# A nanobody against a cupin barrel protein

The target is a bacterial Cupin 2 conserved barrel domain protein. The site combines strands of the barrel with neighboring loops and presents acidic, basic and nonpolar side chains.

Target sequence: MNISSASLFADIPRQLPEELCQTLFENPTVRIERILSKGHYSAENTWYDQEQTEWVILLQGQARLSFMDGDPVELNPGDYLLLPAHCKHRVDWTSADQVSIWLAIHIRD

Starting nanobody, 115 residues: QLQLVESGGGLVQAGGSMRLSCAASRNIDYYSVGWHRQAPGKQRELVAKIQYERKILADSVKGRFTISRDNTKNTVYLQMNSLKVEDTAVYYCAARDVETGEEYWGQGTQVTVSS

Structure prediction before any mutation:
């Protein structure tokens, strides 16, 4: 059995035409993914609406999220959110001059 | 070359339901796949988009439409419930390669909602 390490900061594409979501681990109860964005934001009048609770942390970059039923938040590296299932949110903006790196954990009830 | 084929459109009464399918010619794991619609005299608008399990819905269809995918069939579905006359449009499936930005579009399928 070989235990190996990997880095969320490695293998970053030079071009990101859209937000890139990559599954790092998945089993019946959780899914862990890396999310990469660079200047990406939500299309006008659209909302994310996920089936599962999501815990997400910003590790690099900057972003602002707006919520249908709450105040917007700006995120810096180290900031995290717990987004309950069906919490409608949108990305107002992400840093255009650097890649924003997120770690998200989706929890299946 | 990714090819997209829509199916499932047609005529439906207001309040009814319809399911659109978008079959892709190959695996769609590295694509953002979505549905756009264009009503007569209007601009094409995004209705719903899915990348892996992340779903985005237009405010105009929230609570009525859902998007899903079946990777074993390389197919993305748009379930449309509680249809309104204003949902009448040509619905287009579109996919965008998340690494290159290249876009692919289907030919469209007509959805007509009668009162």
């Amino acid at each position: 059995m070989n235990i190996s390490s990997a880095s969320l900061f490695a293998d970053i594409p030079r071009q990101l035409p859209e937000e890139l979501c990559q599954t790092l681990f998945e089993n019946p109860t959780v899914r862990i993914e890396r999310i990469l964005s660079k200047g990406h934001y939500s299309a006008e009048n659209t909302w994310y609406d996920q089936e599962q609770t999501e815990w997400v942390i910003l590790l690099q970059g900057q972003a602002r999220l707006s919520f249908m039923d709450g105040d917007p938040v700006e995120l810096n590296p180290g900031d995290y959110l717990l987004l309950p299932a069906h919490c409608k949110h949108r990305v107002d903006w992400t840093s255009a001059d650097q890649v924003s790196i997120w770690l998200a954990i989706h929890i299946r009830d | 070359q990714l090819q997209l084929v829509e199916s499932g459109g047609g005529l439906v009464q207001a309040g009814g339901s319809m399911r659109l399918s978008c079959a892709a010619s190959r695996n769609i794991d590295y694509y953002s796949v979505g549905w756009h619609r264009q009503a007569p005299g209007k601009q094409r608008e995004l209705v719903a988009k899915i990348q892996y399990e992340r779903k985005i819905l237009a405010d105009s269809v929230k609570g009525r439409f859902t998007i899903s995918r079946d990777n074993t069939k390389n197919t993305v579905y748009l379930q449309m419930n509680s249809l309104k006359v204003e949902d009448t449009a040509v619905y287009y499936c579109a996919a965008r390669d998340v690494e290159t930005g290249e876009e692919y579009w289907g030919q469209g399928t007509q959805v007509t909602v009668s009162s």

Numbering runs sequentially along each chain, without an antibody scheme. The binder's CDR2 pairs its backbone with target Trp47 and Asp49, while CDR1 and CDR3 face target Glu18 and Leu20. All structures and outcomes here are computed predictions, untested by experiment. Each variant is made from, and compared with, the best design so far, called the template.

## 1. Lysine 55 to threonine

Binder Lys55, in CDR2, makes backbone hydrogen bonds with target Asp49 and Gln50. The predicted effect of threonine is negative, and the template stands. The variant cannot be placed reliably on the target, so no contacts explain the loss.

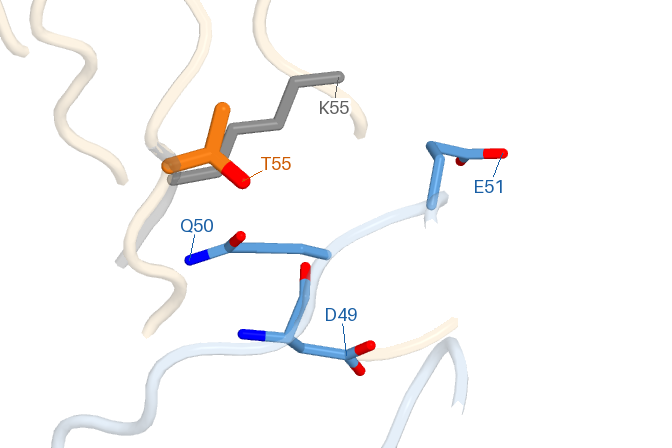
Lysine 55 to threonine beside target Asp49, Gln50 and Glu51, with the old side chain gray, the new one orange and target residues blue. Dashes in these pictures mark polar contacts in a single prediction; some don't hold up in repeat predictions, and the text doesn't count them.

## 2. Alanine 58 to leucine

Binder Ala58 only grazes target Asn45 and Thr46. Leucine scores about the same and is not kept. It rests against Asn45, but binder Asp59 loses its packing there, so one contact may simply replace another.

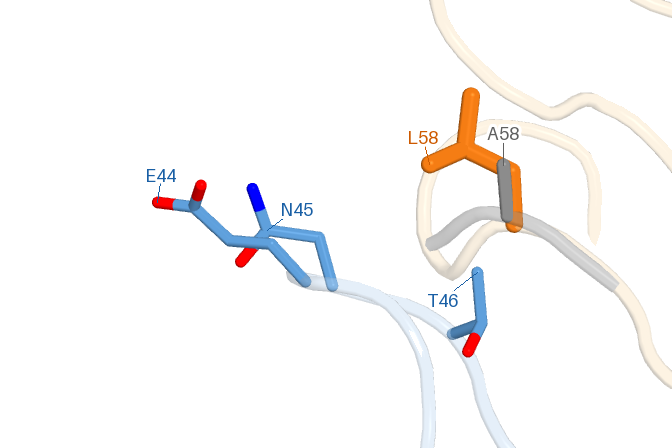
Alanine 58 to leucine, with target Glu44, Asn45 and Thr46.

## 3. Tyrosine 52 to arginine

Binder Tyr52 hydrogen-bonds to target Glu26 and lies against target Arg31. The arginine variant is inferior by the score and is set aside. It yields no dependable complex, so repulsion from Arg31 is only a possible cause.

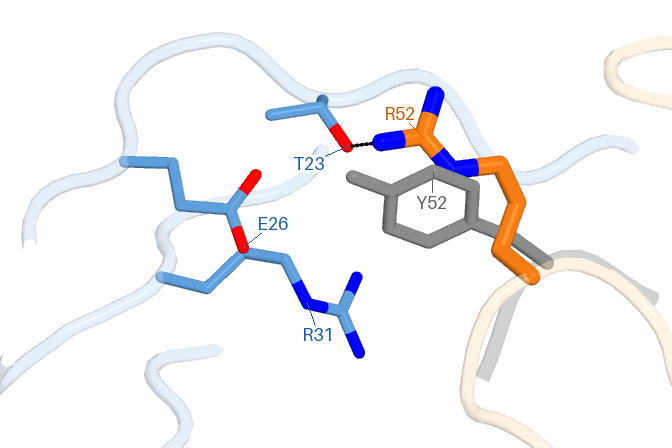
Tyrosine 52 to arginine, with target Thr23, Glu26 and Arg31.

## 4. Leucine 57 to tyrosine

Binder Leu57 shares a backbone hydrogen bond with target Trp47. With tyrosine the predicted effect is strongly positive, and this variant becomes the template.

The backbone bond persists, and the new side chain lies against target Asp49. Elsewhere, binder Tyr52 gains contact with target Thr23, and binder Arg54 with target Tyr48. A broad ring alongside the paired backbones plausibly steadies this stretch of CDR2.

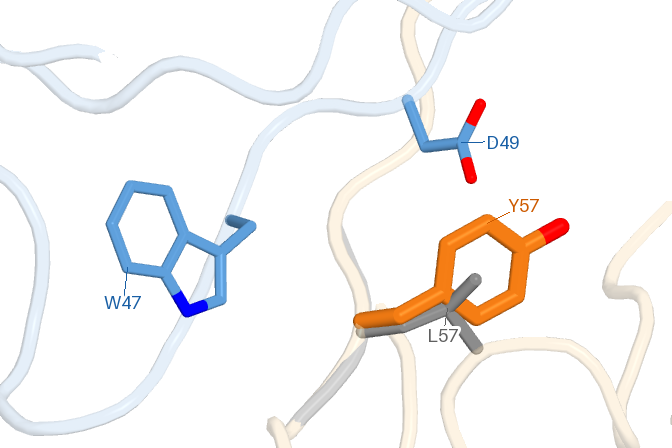
Leucine 57 to tyrosine, with target Trp47 and Asp49.

## 5. Tyrosine 52 to histidine

Binder Tyr52 now touches target Thr23 and Arg31 while bonding to Glu26. The predicted effect of histidine is neutral, and tyrosine stays. The smaller ring instead meets target Cys21 and hydrogen-bonds to its backbone, apparently an even exchange.

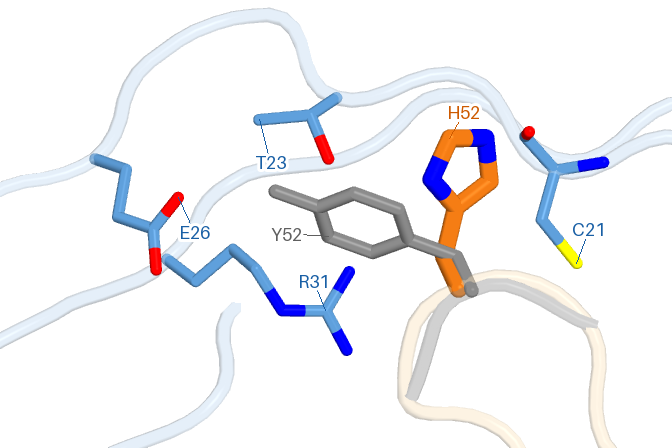
Tyrosine 52 to histidine, with target Cys21, Thr23, Glu26 and Arg31.

## 6. Isoleucine 56 to leucine

In the template, binder Ile56 leans on target Tyr48. Leucine is superior by the score and is carried forward.

It reaches target Thr46, Trp47 and Tyr48 together, although binder Tyr52 loses target Thr23 and binder Arg54 loses target Tyr48 and His106. Since the two residues are isomers, the likely advantage is shape: branching farther from the backbone may fit this strand better.

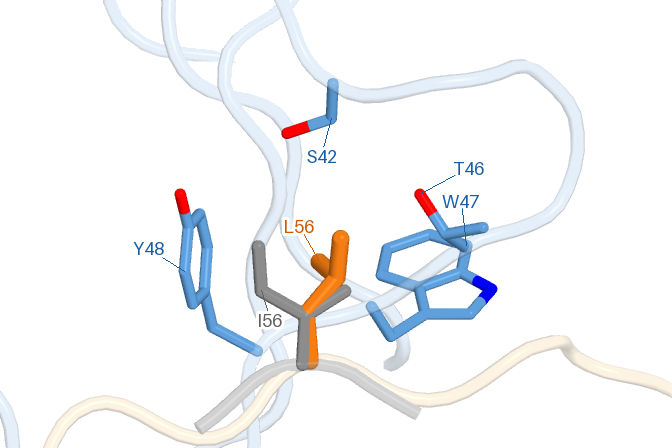
Isoleucine 56 to leucine, with target Ser42, Thr46, Trp47 and Tyr48.

## 7. Glutamate 99 to leucine

Binder Glu99, in CDR3, has only marginal contact with target Gln15 and Pro17. The change has a positive predicted effect and joins the template.

Leu99 settles against target Leu20, and binder Gln51 gains a hydrogen bond to the backbone of target Cys21. Covering a nonpolar side chain probably helps, as may removing a negative charge near an acidic loop.

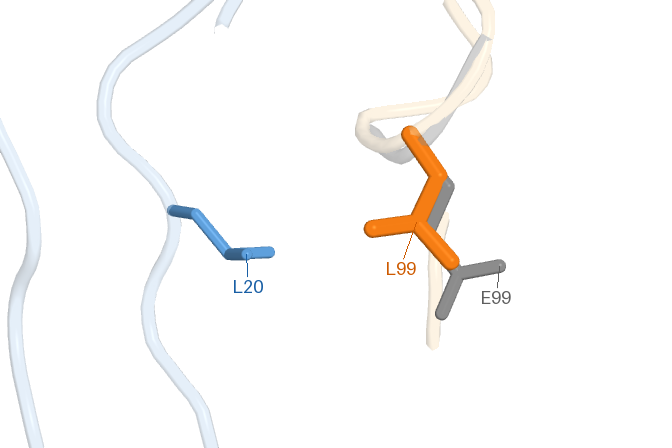
Glutamate 99 to leucine, with target Leu20.

## 8. Arginine 54 to valine and lysine 55 to phenylalanine

Binder Arg54 forms a salt bridge with target Glu54. Binder Lys55 forms another with target Glu51, besides its backbone bond to Asp49. The double variant is far inferior by the score and is dropped.

No trustworthy arrangement of the chains emerges. Removing two positive charges from beside acidic residues is a plausible cause, but the share of each change is unknown.

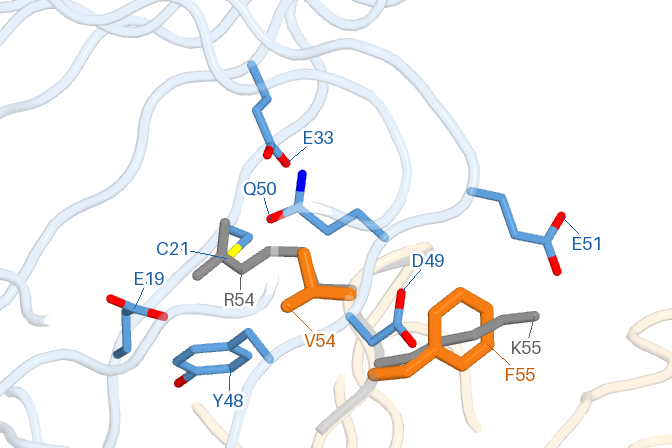
Arginine 54 to valine and lysine 55 to phenylalanine, with target residues including Cys21, Glu33, Asp49 and Glu51.

## 9. Leucine 56 to tryptophan

Binder Leu56 nestles against target Thr46, Trp47 and Tyr48. The predicted effect of tryptophan is strongly negative, so leucine remains.

Of those three partners the indole keeps only Tyr48, to which it also hydrogen-bonds. Binder Glu53 loses its salt bridges to target Arg31 and Arg108, while binder Lys49 gains one to target Glu18. This rearrangement suggests that the bulky ring shifts the binder.

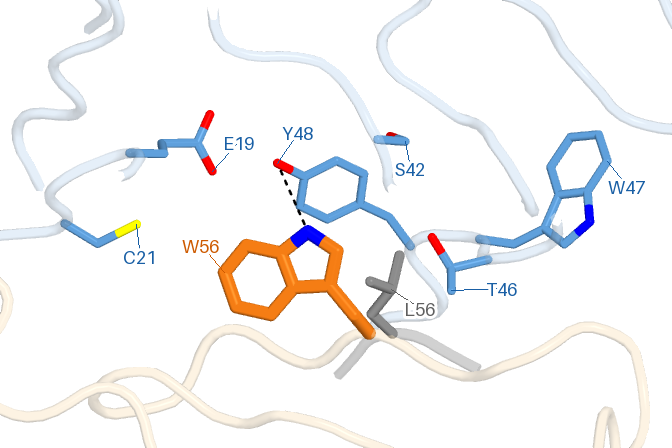
Leucine 56 to tryptophan, with target residues including Thr46, Trp47 and Tyr48.

## 10. Tyrosine 57 to threonine

Binder Tyr57 pairs its backbone with target Trp47 and rests on target Asp49. By the score, threonine is far inferior, and it is discarded. The backbone bond survives but the Asp49 contact disappears, which implies that the side chain contributes much of this position's value.

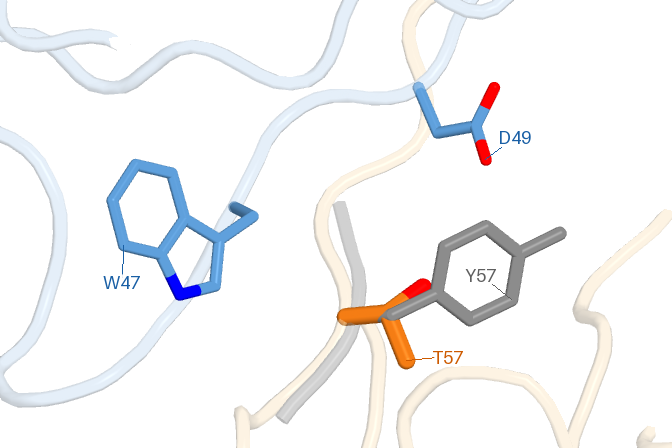
Tyrosine 57 to threonine, with target Trp47 and Asp49.

## 11. Tyrosine 57 to isoleucine

The same binder tyrosine, in contact with target Trp47 and Asp49, changes to isoleucine. The predicted effect is negative, and tyrosine stays.

Again the position retains only its backbone bond, though binder Asp59 gains packing against Trp47. Leucine, threonine and isoleucine all miss Asp49, suggesting that the ring's reach matters more than hydrophobicity alone.

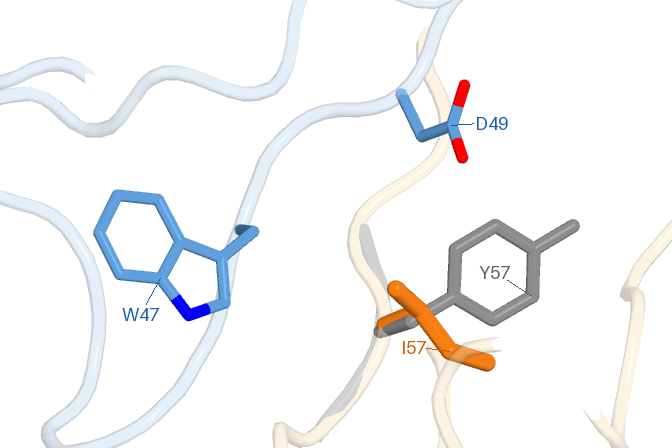
Tyrosine 57 to isoleucine, with target Trp47 and Asp49.

## 12. Serine 32 to valine and tyrosine 52 to valine

Binder Ser32, in CDR1, hydrogen-bonds to target Glu18, while binder Tyr52 engages target Glu26 and Arg31. This variant is superior by the score, and both changes enter the template.

Val32 sits against Glu18, Val52 merely brushes target Cys21, Thr23 and Arg31, and binder Glu53 gains packing against Arg31. Better packing may outweigh the lost hydrogen bonds, but neither valine can be credited separately.

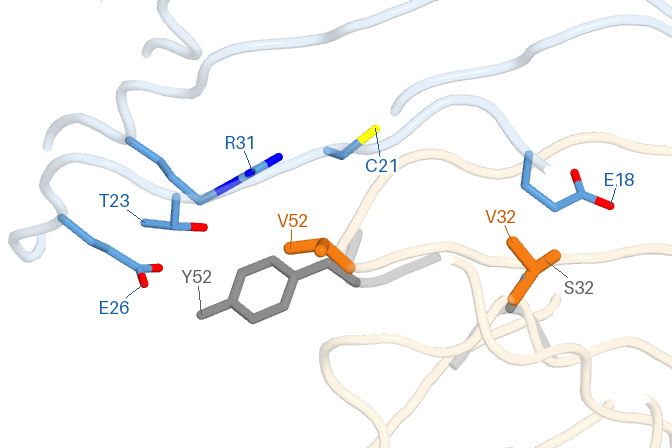
Serine 32 and tyrosine 52 to valine, with target Glu18, Cys21, Thr23, Glu26 and Arg31.

## 13. Valine 52 to arginine and valine 98 to histidine

Binder Val52 has little contact with the target, whereas binder Val98 lies against target Glu18 and Leu20. Together the changes have a strongly negative predicted effect, and neither is kept.

Arg52 bonds to target Thr23 and forms a salt bridge with Glu26, but comes close to the positive Arg31 and Arg108. His98 touches target Leu20 and Cys21. Binder Tyr30 loses Leu20, and binder Gln51 loses its bonds to the target backbone. Charge repulsion would fit the earlier arginine result, although histidine may also be responsible.

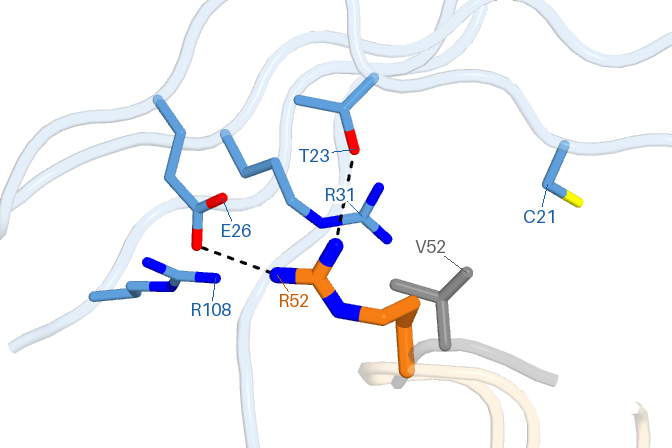
Valine 52 to arginine, with target Cys21, Thr23, Glu26, Arg31 and Arg108.

## 14. Leucine 56 to tyrosine

Binder Leu56 spans target Thr46, Trp47 and Tyr48. Tyrosine proves far inferior by the score, leaving the template unchanged.

The ring keeps these partners, adds target Ser42, and hydrogen-bonds to Thr46 and the Ala43 backbone. Yet binder Arg54 and Leu99 lose target Cys21 and Leu20 respectively, and binder Asp59 loses a hydrogen bond to Trp47. As with tryptophan, a large ring seems to fit only at the expense of contacts elsewhere.

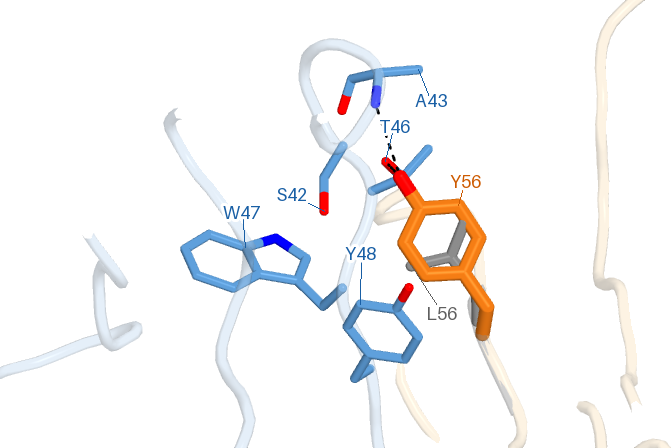
Leucine 56 to tyrosine, with target Ser42, Ala43, Thr46, Trp47 and Tyr48.

## 15. Arginine 96 to methionine

Binder Arg96, in CDR3, lies along target Glu18 and forms a salt bridge with it. Methionine is about level by the score and is not adopted. It preserves the packing without the charge, so the salt bridge appears dispensable.

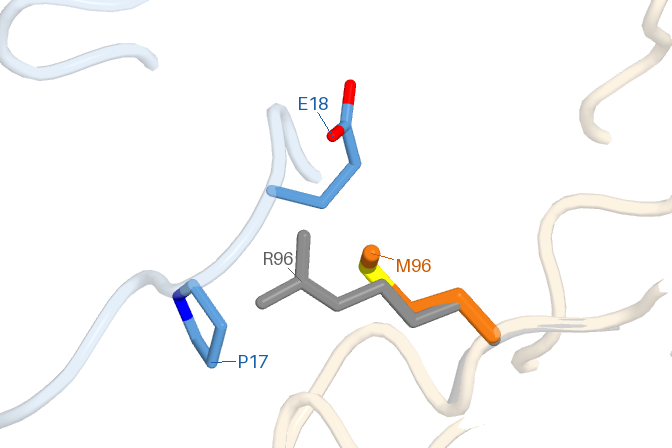
Arginine 96 to methionine, with target Pro17 and Glu18.

## 16. Lysine 55 to threonine

In the current template, binder Lys55 pairs its backbone with target Asp49 and meets target Glu51 through packing and a salt bridge. The predicted effect is neutral this time, and lysine stays.

Thr55 gives up Glu51 but keeps the backbone pairing and adds a hydrogen bond to the Asp49 backbone. The same change is unfavorable in the starting design, so the intervening changes may have made the interface more tolerant.

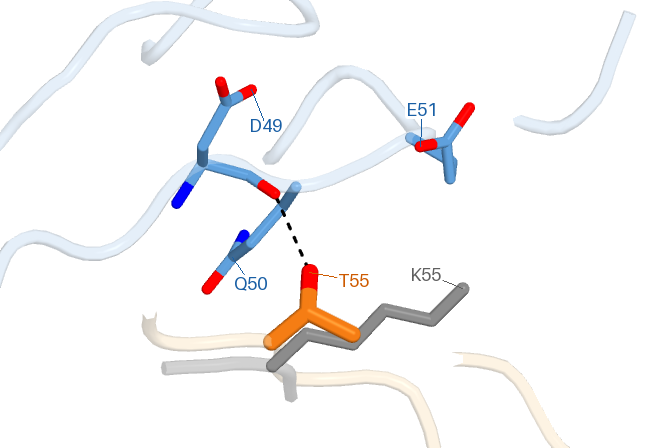
Lysine 55 to threonine, with target Asp49, Gln50 and Glu51.

## 17. Arginine 96 to lysine and glycine 101 to glutamine

Binder Arg96 engages target Glu18 by both packing and charge, while binder Gly101 just skims target Pro17. The combined predicted effect is negative, and the template holds.

Lys96 keeps the salt bridge without the packing, and Gln101 rests on Pro17. Binder Glu53 loses its bridge to target Arg108, and binder Leu99 loses target Leu20. Lost packing at position 96 would be consistent with the methionine result, but either change could be the cause.

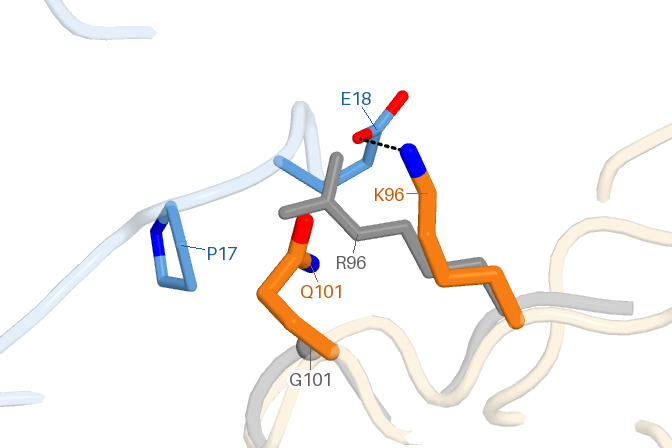
Arginine 96 to lysine and glycine 101 to glutamine, with target Pro17 and Glu18.

## 18. Tyrosine 30 to aspartate

Binder Tyr30, in CDR1, touches target Leu20. Aspartate leaves the score essentially unchanged and is not carried forward. It makes no persistent target contact, and binder Arg54 loses target Cys21. The ring may be expendable because CDR3 also covers Leu20.

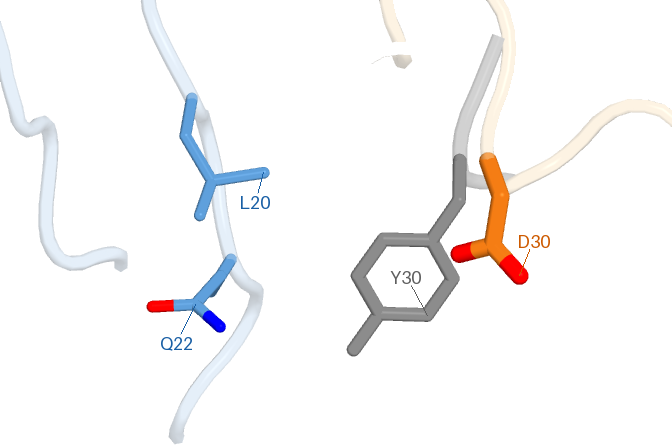
Tyrosine 30 to aspartate, with target Leu20 and Gln22.

## The resulting design

The best design is variant 12, far superior to the start by the score and with a confidently predicted interface. It differs from the start in carrying Val32, Val52, Leu56, Tyr57 and Leu99.

Final sequence: QLQLVESGGGLVQAGGSMRLSCAASRNIDYYVVGWHRQAPGKQRELVAKIQVERKLYADSVKGRFTISRDNTKNTVYLQMNSLKVEDTAVYYCAARDVLTGEEYWGQGTQVTVSS

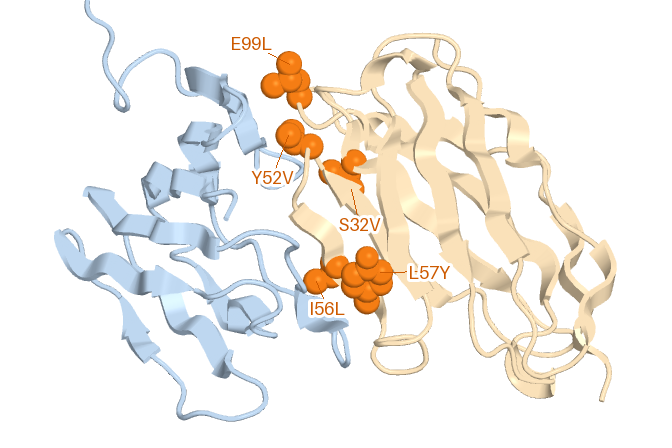
The whole final complex, with the target pale blue, the binder pale orange and side chains that differ from the start as orange spheres.

## What the target asks of a binder

The predictions favor a CDR2 whose backbone pairs with target Trp47 and Asp49, with closely fitted side chains along it. Binder position 57 does best with tyrosine, which reaches Asp49, and position 56 with leucine, which spans target Thr46 to Tyr48. A second favored feature is nonpolar contact around target Glu18 and Leu20, supplied by binder Val32, Val98 and Leu99. The valines at 32 and 52 are supported only as a pair.

In the modelled complex, binder Gln51 also bonds to the target backbone, Glu53 bridges to target Arg31 and Arg108, and framework Asp59 holds target Asn45 and Trp47, though no variant tests these directly. Binder positions 30 and 96 tolerate aspartate and methionine respectively, while tolerance of threonine at 55 depends on the template.

The predictions disfavor large aromatic rings at binder position 56, smaller branched residues at 57, arginine at 52, and replacing both basic residues at 54 and 55 with nonpolar ones. They favor side chains that fit without disturbing the rest of the interface over those that merely add local contacts.